The target is AerA, a protein from Streptomycetaceae, and the sequence used here may represent just one of its domains. The site is a patch of helices and loops where hydrophobic side chains lie among acidic ones. The binder is a nanobody.

Target sequence: MDNEVRHSVTRIWEDVLRLDDLAAGDNFFELGGHSLSASQVISRIRDSLQVEVSLAAFFEYPTIAELAHFVARQRALAHADGPRREKGEG

Starting nanobody: EVQLVESGGGLVQPGRSLTLSCAASGFTFTITAMGWYRQAPGKQRELVAAIRGENALYADSVKGRFTISRDNAKNSIYLQMNSLRPEDTALYYCAARTVVGGDAPIYWGQGTQVTVSS

Structure prediction before any mutation:
């Protein structure tokens, strides 16, 4: 469900950018995002959602909604063709 | 309607510098993100640097060597490329986003060739 991914991405952005109450239309650059914060977001998305996000994604999908949709799509593609990986945690 | 024109490419020796320029026209918004991508033969196009306001993003491969800057009055961005290496050889594209929280397309220039050769 895209809402779970959007919730996760929103919380990651709030933590990394030290902001609260971010909305789906908020733009990474307008919130003060830069190379270091982008790198931190990439790392957290990789760790928590198992999706590799390139730096270009912040230019191409700069809002929370756009990035979350991209991440959700990448997760869906990985589950359709790749091995299941949820067993290791639990 | 949106036009991006790159310039400043050329053939240079390793270790030398170049400055790329991109002039944008046809924008109806004064606020947008702009950036530089590059594509070497047989490789995927990759983001090199992007800028909006005072905030810039850089690919790890160019940090410390390349600097992106923007002149909003001229709707132009620049890429100062220092300490050029053969692996920087590519067609460099200017790109622009005009989106404010929506699904606008990315606009692309035609590219300017940078060749770094010994």
């Amino acid at each position: 469900m895209d809402n779970e991914v959007r919730h996760s991405v929103t919380r990651i952005w709030e933590d990394v950018l030290r902001l609260d109450d971010l909305a789906a239309g908020d733009n990474f650059f307008e919130l003060g995002g830069h190379s270091l914060s982008a790198s931190q977001v990439i790392s957290r998305i990789r760790d928590s959602l198992q999706v590799e996000v390139s730096l270009a994604a912040f230019f191409e999908y700069p809002t929370i909604a756009e990035l979350a949709h991209f991440v959700a799509r990448q997760r869906a593609l990985a589950h359709a063709d790749g091995p299941r990986r949820e067993k290791g945690e639990g | 309607e949106v036009q991006l024109v790159e310039s400043g490419g050329g053939l240079v020796q390793p270790g030398r510098s170049l400055t790329l320029s991109c002039a944008a026209s046809g924008f109806t918004f004064t606020i947008t993100a702009m950036g530089w991508y590059r594509q070497a033969p047989g490789k995927q196009r990759e983001l090199v640097a992007a800028i909006r306001g005072e905030n810039a993003l850089y690919a790890d491969s160019v940090k410390g060597r390349f600097t992106i800057s923007r002149d909003n009055a001229k709707n132009s961005i620049y890429l100062q490329m220092n300490s050029l290496r053969p692996e920087d050889t590519a067609l460099y594209y200017c790109a622009a986003r005009t989106v404010v929280g929506g699904d606008a397309p990315i606009y692309w220039g035609q590219g300017t060739q940078v060749t770094v050769s010994s």

Residues are numbered sequentially along each chain, without an antibody numbering scheme. All structures and outcomes here are computed rather than measured, with each mutation judged from a predicted complex and its interface.

In the starting model, nanobody residues A33, Y37, A50, A95, R97 and I106 gather around the target's F59. CDR2 meets the target from F29 to S35, framework residue L47 rests on the target's L55 and A56, and CDR3 reaches the target's E60 and E66. Each variant is made from the current lead and compared with it, beginning with this starting design.

What happens when G102R puts a positive charge in CDR3?

Result: Predicted affinity is essentially unchanged, and the mutation is not kept. Arginine might seem a natural partner for the target's E66, but like the glycine it only grazes that residue and forms no salt bridge.

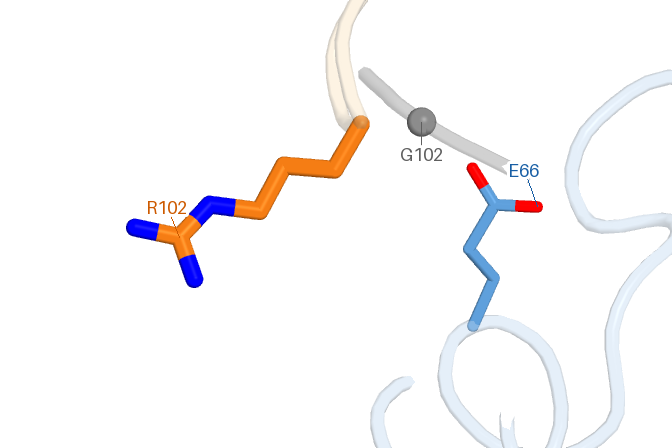
G102R beside the target's E66, with the old side chain gray, the new one orange and target residues blue. Throughout, dashed lines are the polar contacts of just the one model drawn; a bond that most other predictions lack is treated as absent in the text.

How does N55Y, an aromatic replacement in CDR2, fare?

Result: Predicted binding is weaker. The nanobody's N55 hydrogen-bonds to the backbone of the target's F29 and lies against its G32 and G33. The tyrosine variant cannot be placed reliably, so a poor fit of the ring against this backbone is only an inference.

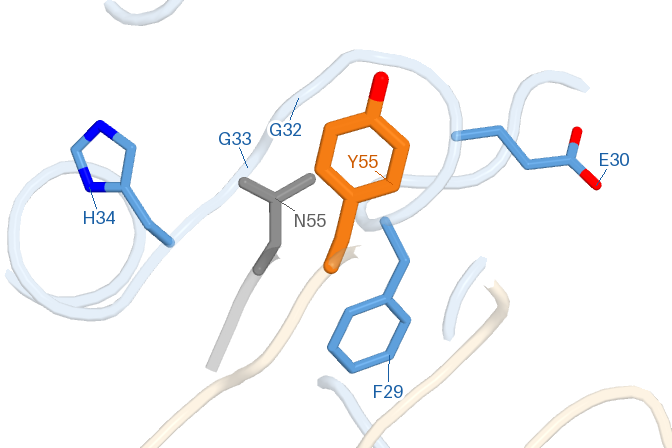
N55Y with the target's F29, E30, G32, G33 and H34.

What does R52I, exchanging a CDR2 charge for a branched hydrocarbon, do?

Result: Predicted affinity falls. Isoleucine still touches the target's F29 but gives up arginine's packing and salt bridge with E30. Nearby, nanobody L57 gains contact with the target's S35 while losing F29, nanobody N55 loses its hydrogen bond, and nanobody A50 leaves the target's F59. The mutation appears to disturb how CDR2 sits as a whole.

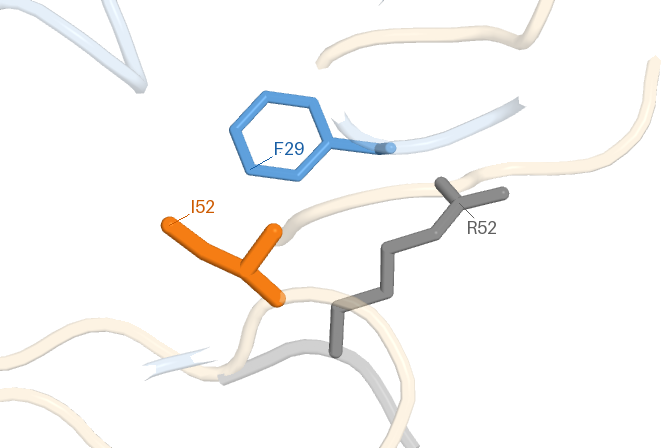
R52I beside the target's F29, with the old nanobody laid onto the new pose.

How does the interface respond to I106R in CDR3?

Result: The variant scores far below the current lead. Isoleucine rests against the target's F59 and E60, whereas arginine yields no dependable model of the complex. A charged group probably makes a poor cover for the phenylalanine ring, even with a glutamate nearby.

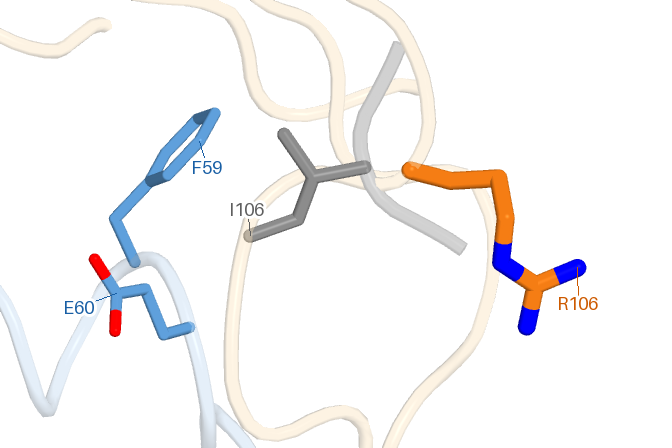
I106R laid onto the earlier design's pose, with the target's F59 and E60.

What is the effect of N55K, a longer, charged side chain in CDR2?

Result: This mutation is expected to reduce affinity. Lysine leans on the target's F29, but the hydrogen bond to that residue's backbone is gone, as are the contacts with G32 and G33. The new packing apparently does not make up for them.

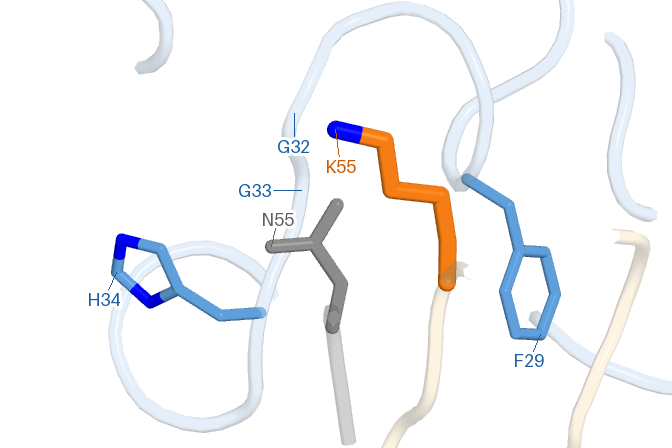
N55K with the target's F29, G32, G33 and H34.

What follows when R52H places an imidazole ring in CDR2?

Result: Predicted affinity rises, and this variant becomes the current lead. Histidine keeps contact with both F29 and E30 of the target, although the salt bridge disappears. That bridge is therefore dispensable in the model. A compact, polar ring may suit this aromatic and acidic pair better than flexible arginine, or than isoleucine, which reaches only F29.

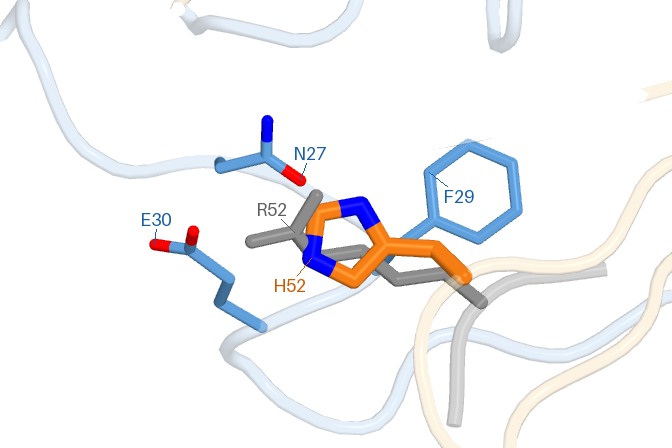
R52H with the target's N27, F29 and E30.

With R52H carried forward, how does R97K in CDR3 compare?

Result: It scores about level with the current lead, so arginine stays. Here R97 lies against the target's F59 and P62, hydrogen-bonds to the E60 backbone and forms a salt bridge with E66. Lysine retains only the F59 contact and the backbone bond, which suggests that these two matter most.

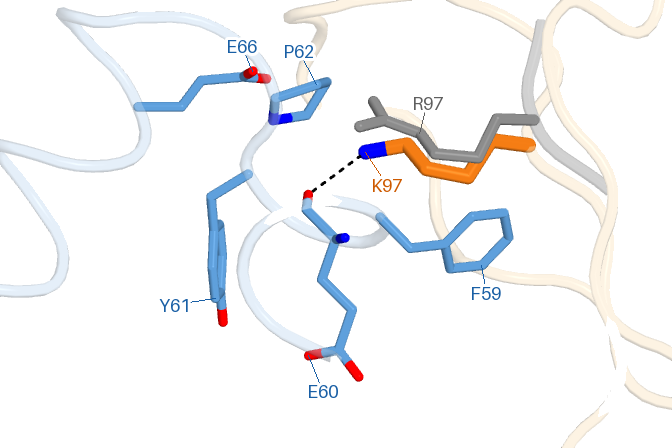
R97K with the target's F59, E60, Y61, P62 and E66.

What if R97G removes that side chain altogether?

Result: Predicted affinity falls sharply, and no trustworthy pose emerges. Glycine has nothing with which to cover the target's F59 or reach the E60 backbone, and it may also loosen CDR3.

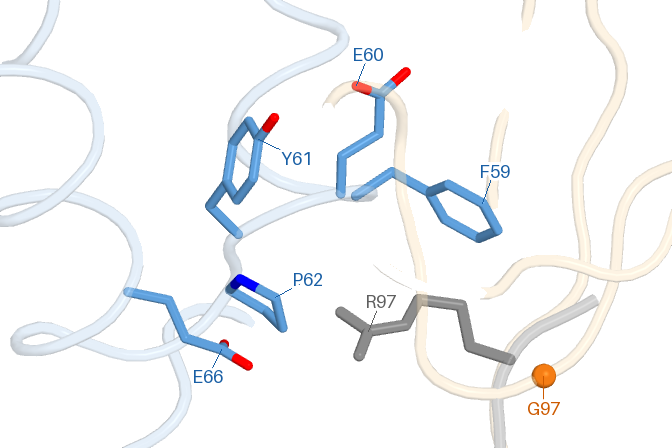
R97G laid onto the earlier design's pose, near the target's F59, E60, P62 and E66.

How does an aromatic ring fare there, in R97F?

Result: The variant is predicted to bind far worse. Phenylalanine could in principle stack on the target's F59, but the complex is too uncertain to show any such contact. Its side chain also cannot donate the hydrogen bond that arginine and lysine share.

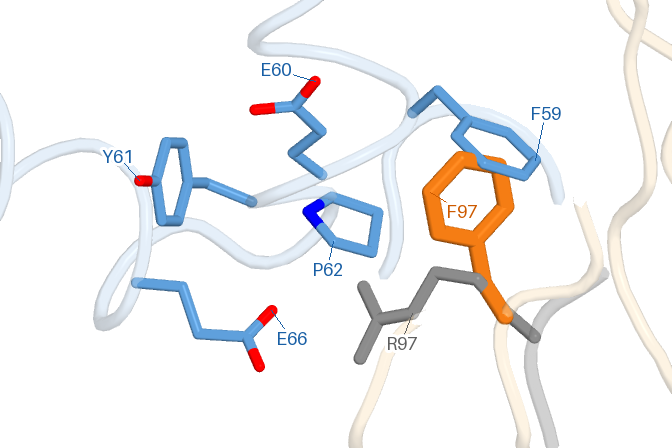
R97F laid onto the earlier design's pose, near the target's F59, E60, P62 and E66.

And R97W, whose ring carries a hydrogen-bond donor?

Result: Predicted binding is much weaker, again without a reliable pose. Having a donor seems insufficient. It probably has to sit at the end of a long, flexible chain to reach the target's E60 backbone, and a positive charge may help too.

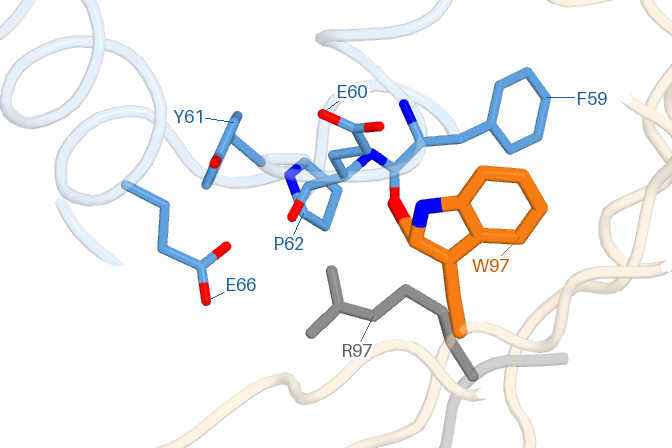
R97W with the target's F59, E60, Y61, P62 and E66.

Back in CDR2, what does the smaller side chain of N55S do?

Result: Predicted affinity holds roughly steady, and asparagine is retained. Serine touches the target's F29 and hydrogen-bonds to its backbone, just as asparagine does in the current lead. Two other contacts lapse without evident cost: nanobody A50 with the target's F29, and the backbone hydrogen bond from nanobody G102 to the target's E66.

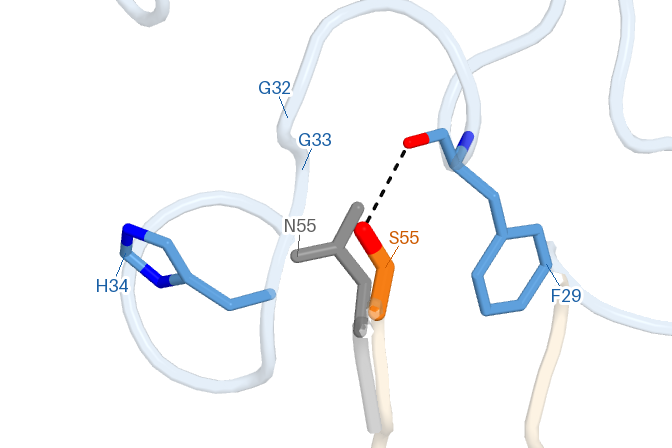
N55S with the target's F29, G32, G33 and H34.

How does N55Y behave now that the nanobody carries H52?

Result: It scores below the current lead. Tyrosine settles against the target's G32 and gives up both the F29 contact and the backbone hydrogen bond. The nanobody's D103 also comes close to the like-charged E66 of the target. Taken together, the variants at position 55 point to a short polar side chain that can bond to the target's backbone.

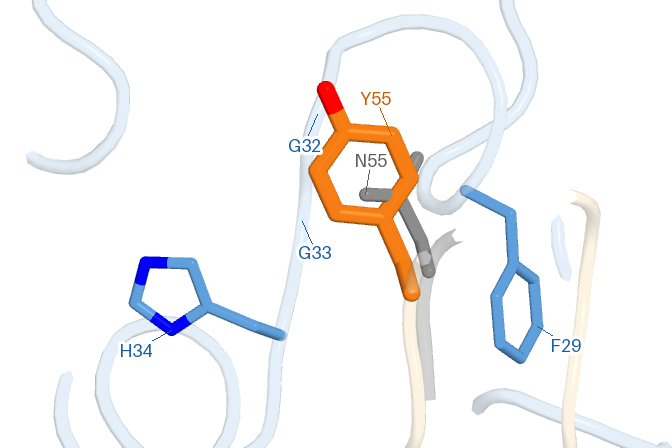
N55Y in the H52 background, with the target's F29, G32, G33 and H34.

What comes of R97L, an aliphatic replacement in CDR3?

Result: It is expected to reduce affinity greatly. The variant has no well-defined placement, so its contacts cannot be read. Leucine resembles arginine's hydrocarbon stem but lacks the charged tip that reaches the target's E60 backbone, a plausible reason for the drop.

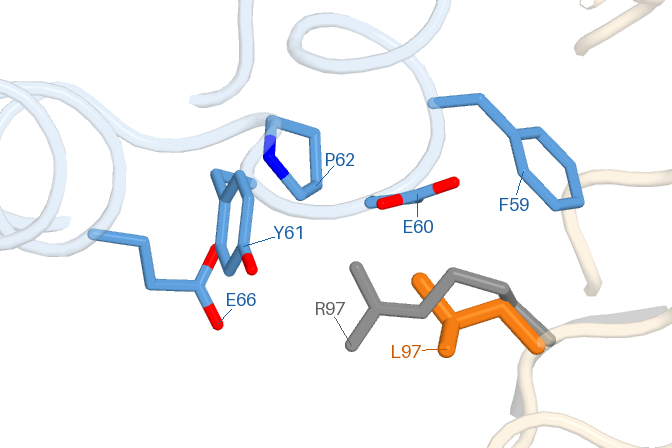
R97L laid onto the earlier design's pose, near the target's F59, E60, P62 and E66.

How does histidine serve at this position, in R97H?

Result: Predicted binding is far weaker. Histidine only brushes the target's F59 and E60, with neither arginine's hydrogen bond nor its salt bridge. Nanobody A50 and G102 also lose their respective contacts with the target's F29 and E66. The ring that suits position 52 seems too short here.

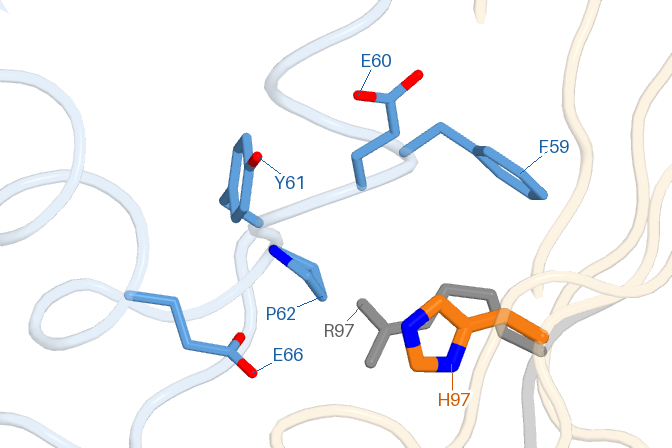
R97H with the target's F59, E60, Y61, P62 and E66.

What about the small, branched side chain of R97V?

Result: Predicted affinity falls steeply. Valine still contacts the target's F59 but loses the interactions with E60, P62 and E66. Lysine provides the useful comparison: it also touches F59, yet keeps the backbone hydrogen bond and a positive charge, and matches arginine in predicted affinity. Packing alone appears inadequate.

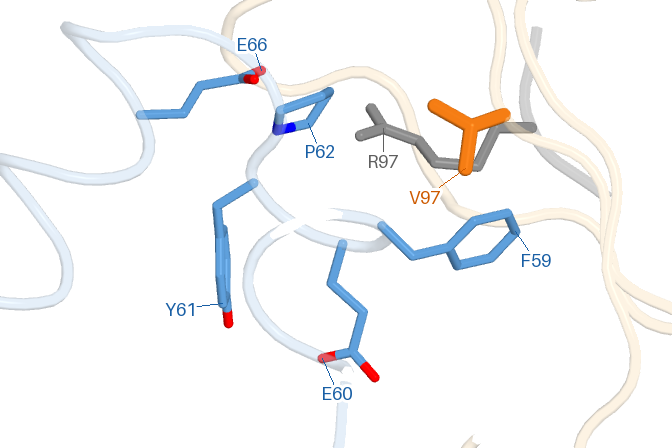
R97V with the target's F59, E60, Y61, P62 and E66.

What does L57G in CDR2 do?

Result: The variant scores far below the current lead. Leucine nestles among the target's F29, H34 and L55, and with glycine the complex cannot be modelled with confidence. The likely cause is the loss of a side chain that fills this largely hydrophobic space.

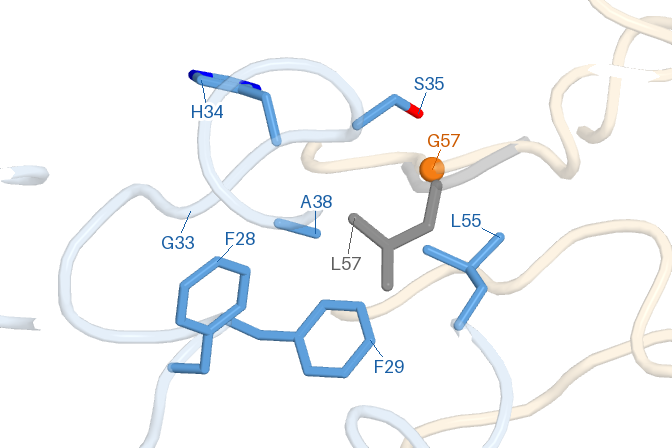
L57G laid onto the earlier design's pose, with target residues including F29, H34, S35 and L55.

How does adding bulk at the base of CDR3 with A96F turn out?

Result: It is predicted to bind worse. Alanine and phenylalanine alike hardly reach the target's F59, so the ring adds no real packing. The backbone hydrogen bond from nanobody G102 to the target's E66 is lost, but N55S loses it without penalty, so the contacts do not clearly explain the decline.

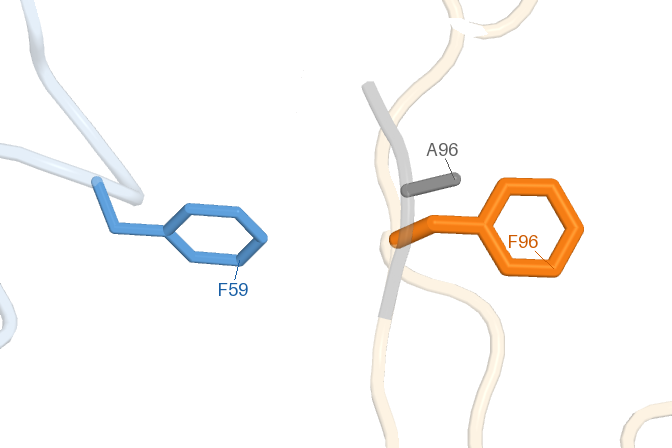
A96F beside the target's F59.

What happens when P105Y replaces the proline in CDR3?

Result: The mutation is expected to enhance affinity, and this variant becomes the current lead. Neither proline nor tyrosine makes lasting contact with the target, and the bond from nanobody G102 to the target's E66 disappears, so the contacts do not account for the gain. A change in the shape or flexibility of CDR3 is one possibility.

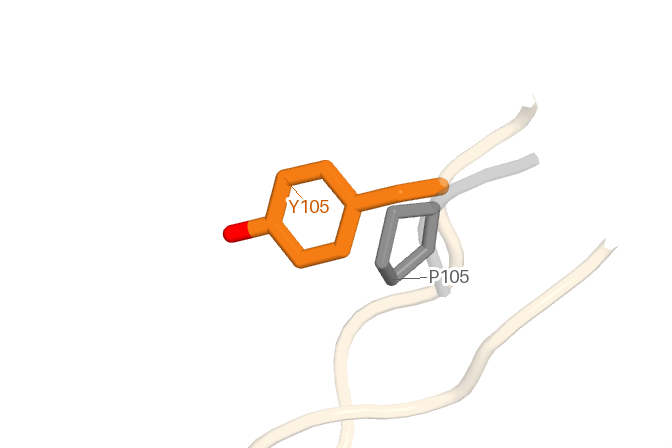
P105Y, with no target residue close enough to be drawn.

The best design overall is R52H+P105Y. Its predicted binding is far stronger than that of the starting nanobody, and its interface is modelled with confidence.

Final nanobody: EVQLVESGGGLVQPGRSLTLSCAASGFTFTITAMGWYRQAPGKQRELVAAIHGENALYADSVKGRFTISRDNAKNSIYLQMNSLRPEDTALYYCAARTVVGGDAYIYWGQGTQVTVSS

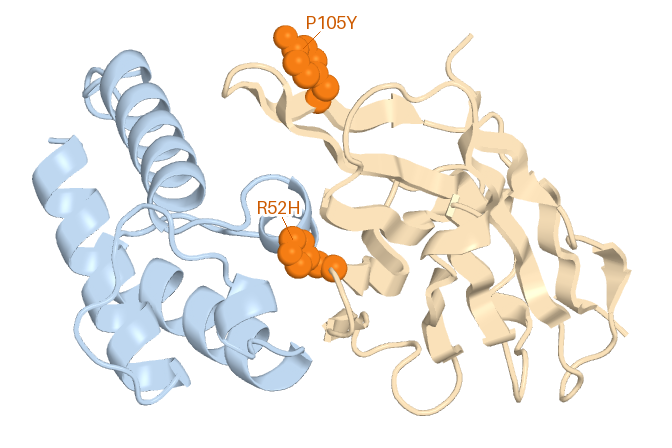
The whole final complex, with the target pale blue, the nanobody pale orange and the side chains changed by R52H+P105Y as orange spheres.

Against this target, the predictions favor a binder that surrounds the target's F59 with nonpolar surface, supplied here by nanobody A33, Y37, L47, A50, A95, I106 and the long side chain of R97. Of these, only positions 97 and 106 are varied, so the roles of the others rest on modelled contacts alone. The same holds for the hydrogen bonds from nanobody Y37 to the target's E60 and from the nanobody's Y58 backbone to the target's S35. Position 97 does best with a long, positively charged donor, arginine or lysine, that reaches the target's E60 backbone.

Around the target's F29, the predictions favor leucine at nanobody position 57, asparagine or serine at 55 for the backbone hydrogen bond, and histidine at 52, which in the final model also hydrogen-bonds to the target's E30. Away from direct contact, tyrosine is preferred to proline at nanobody position 105. The changes to avoid in the nanobody are short, aliphatic or aromatic residues at 97, arginine at 106, glycine at 57, tyrosine or lysine at 55, isoleucine at 52 and phenylalanine at 96. Although the site is acidic, close packing on its phenylalanines and hydrogen bonds to its backbone appear to count for more than salt bridges.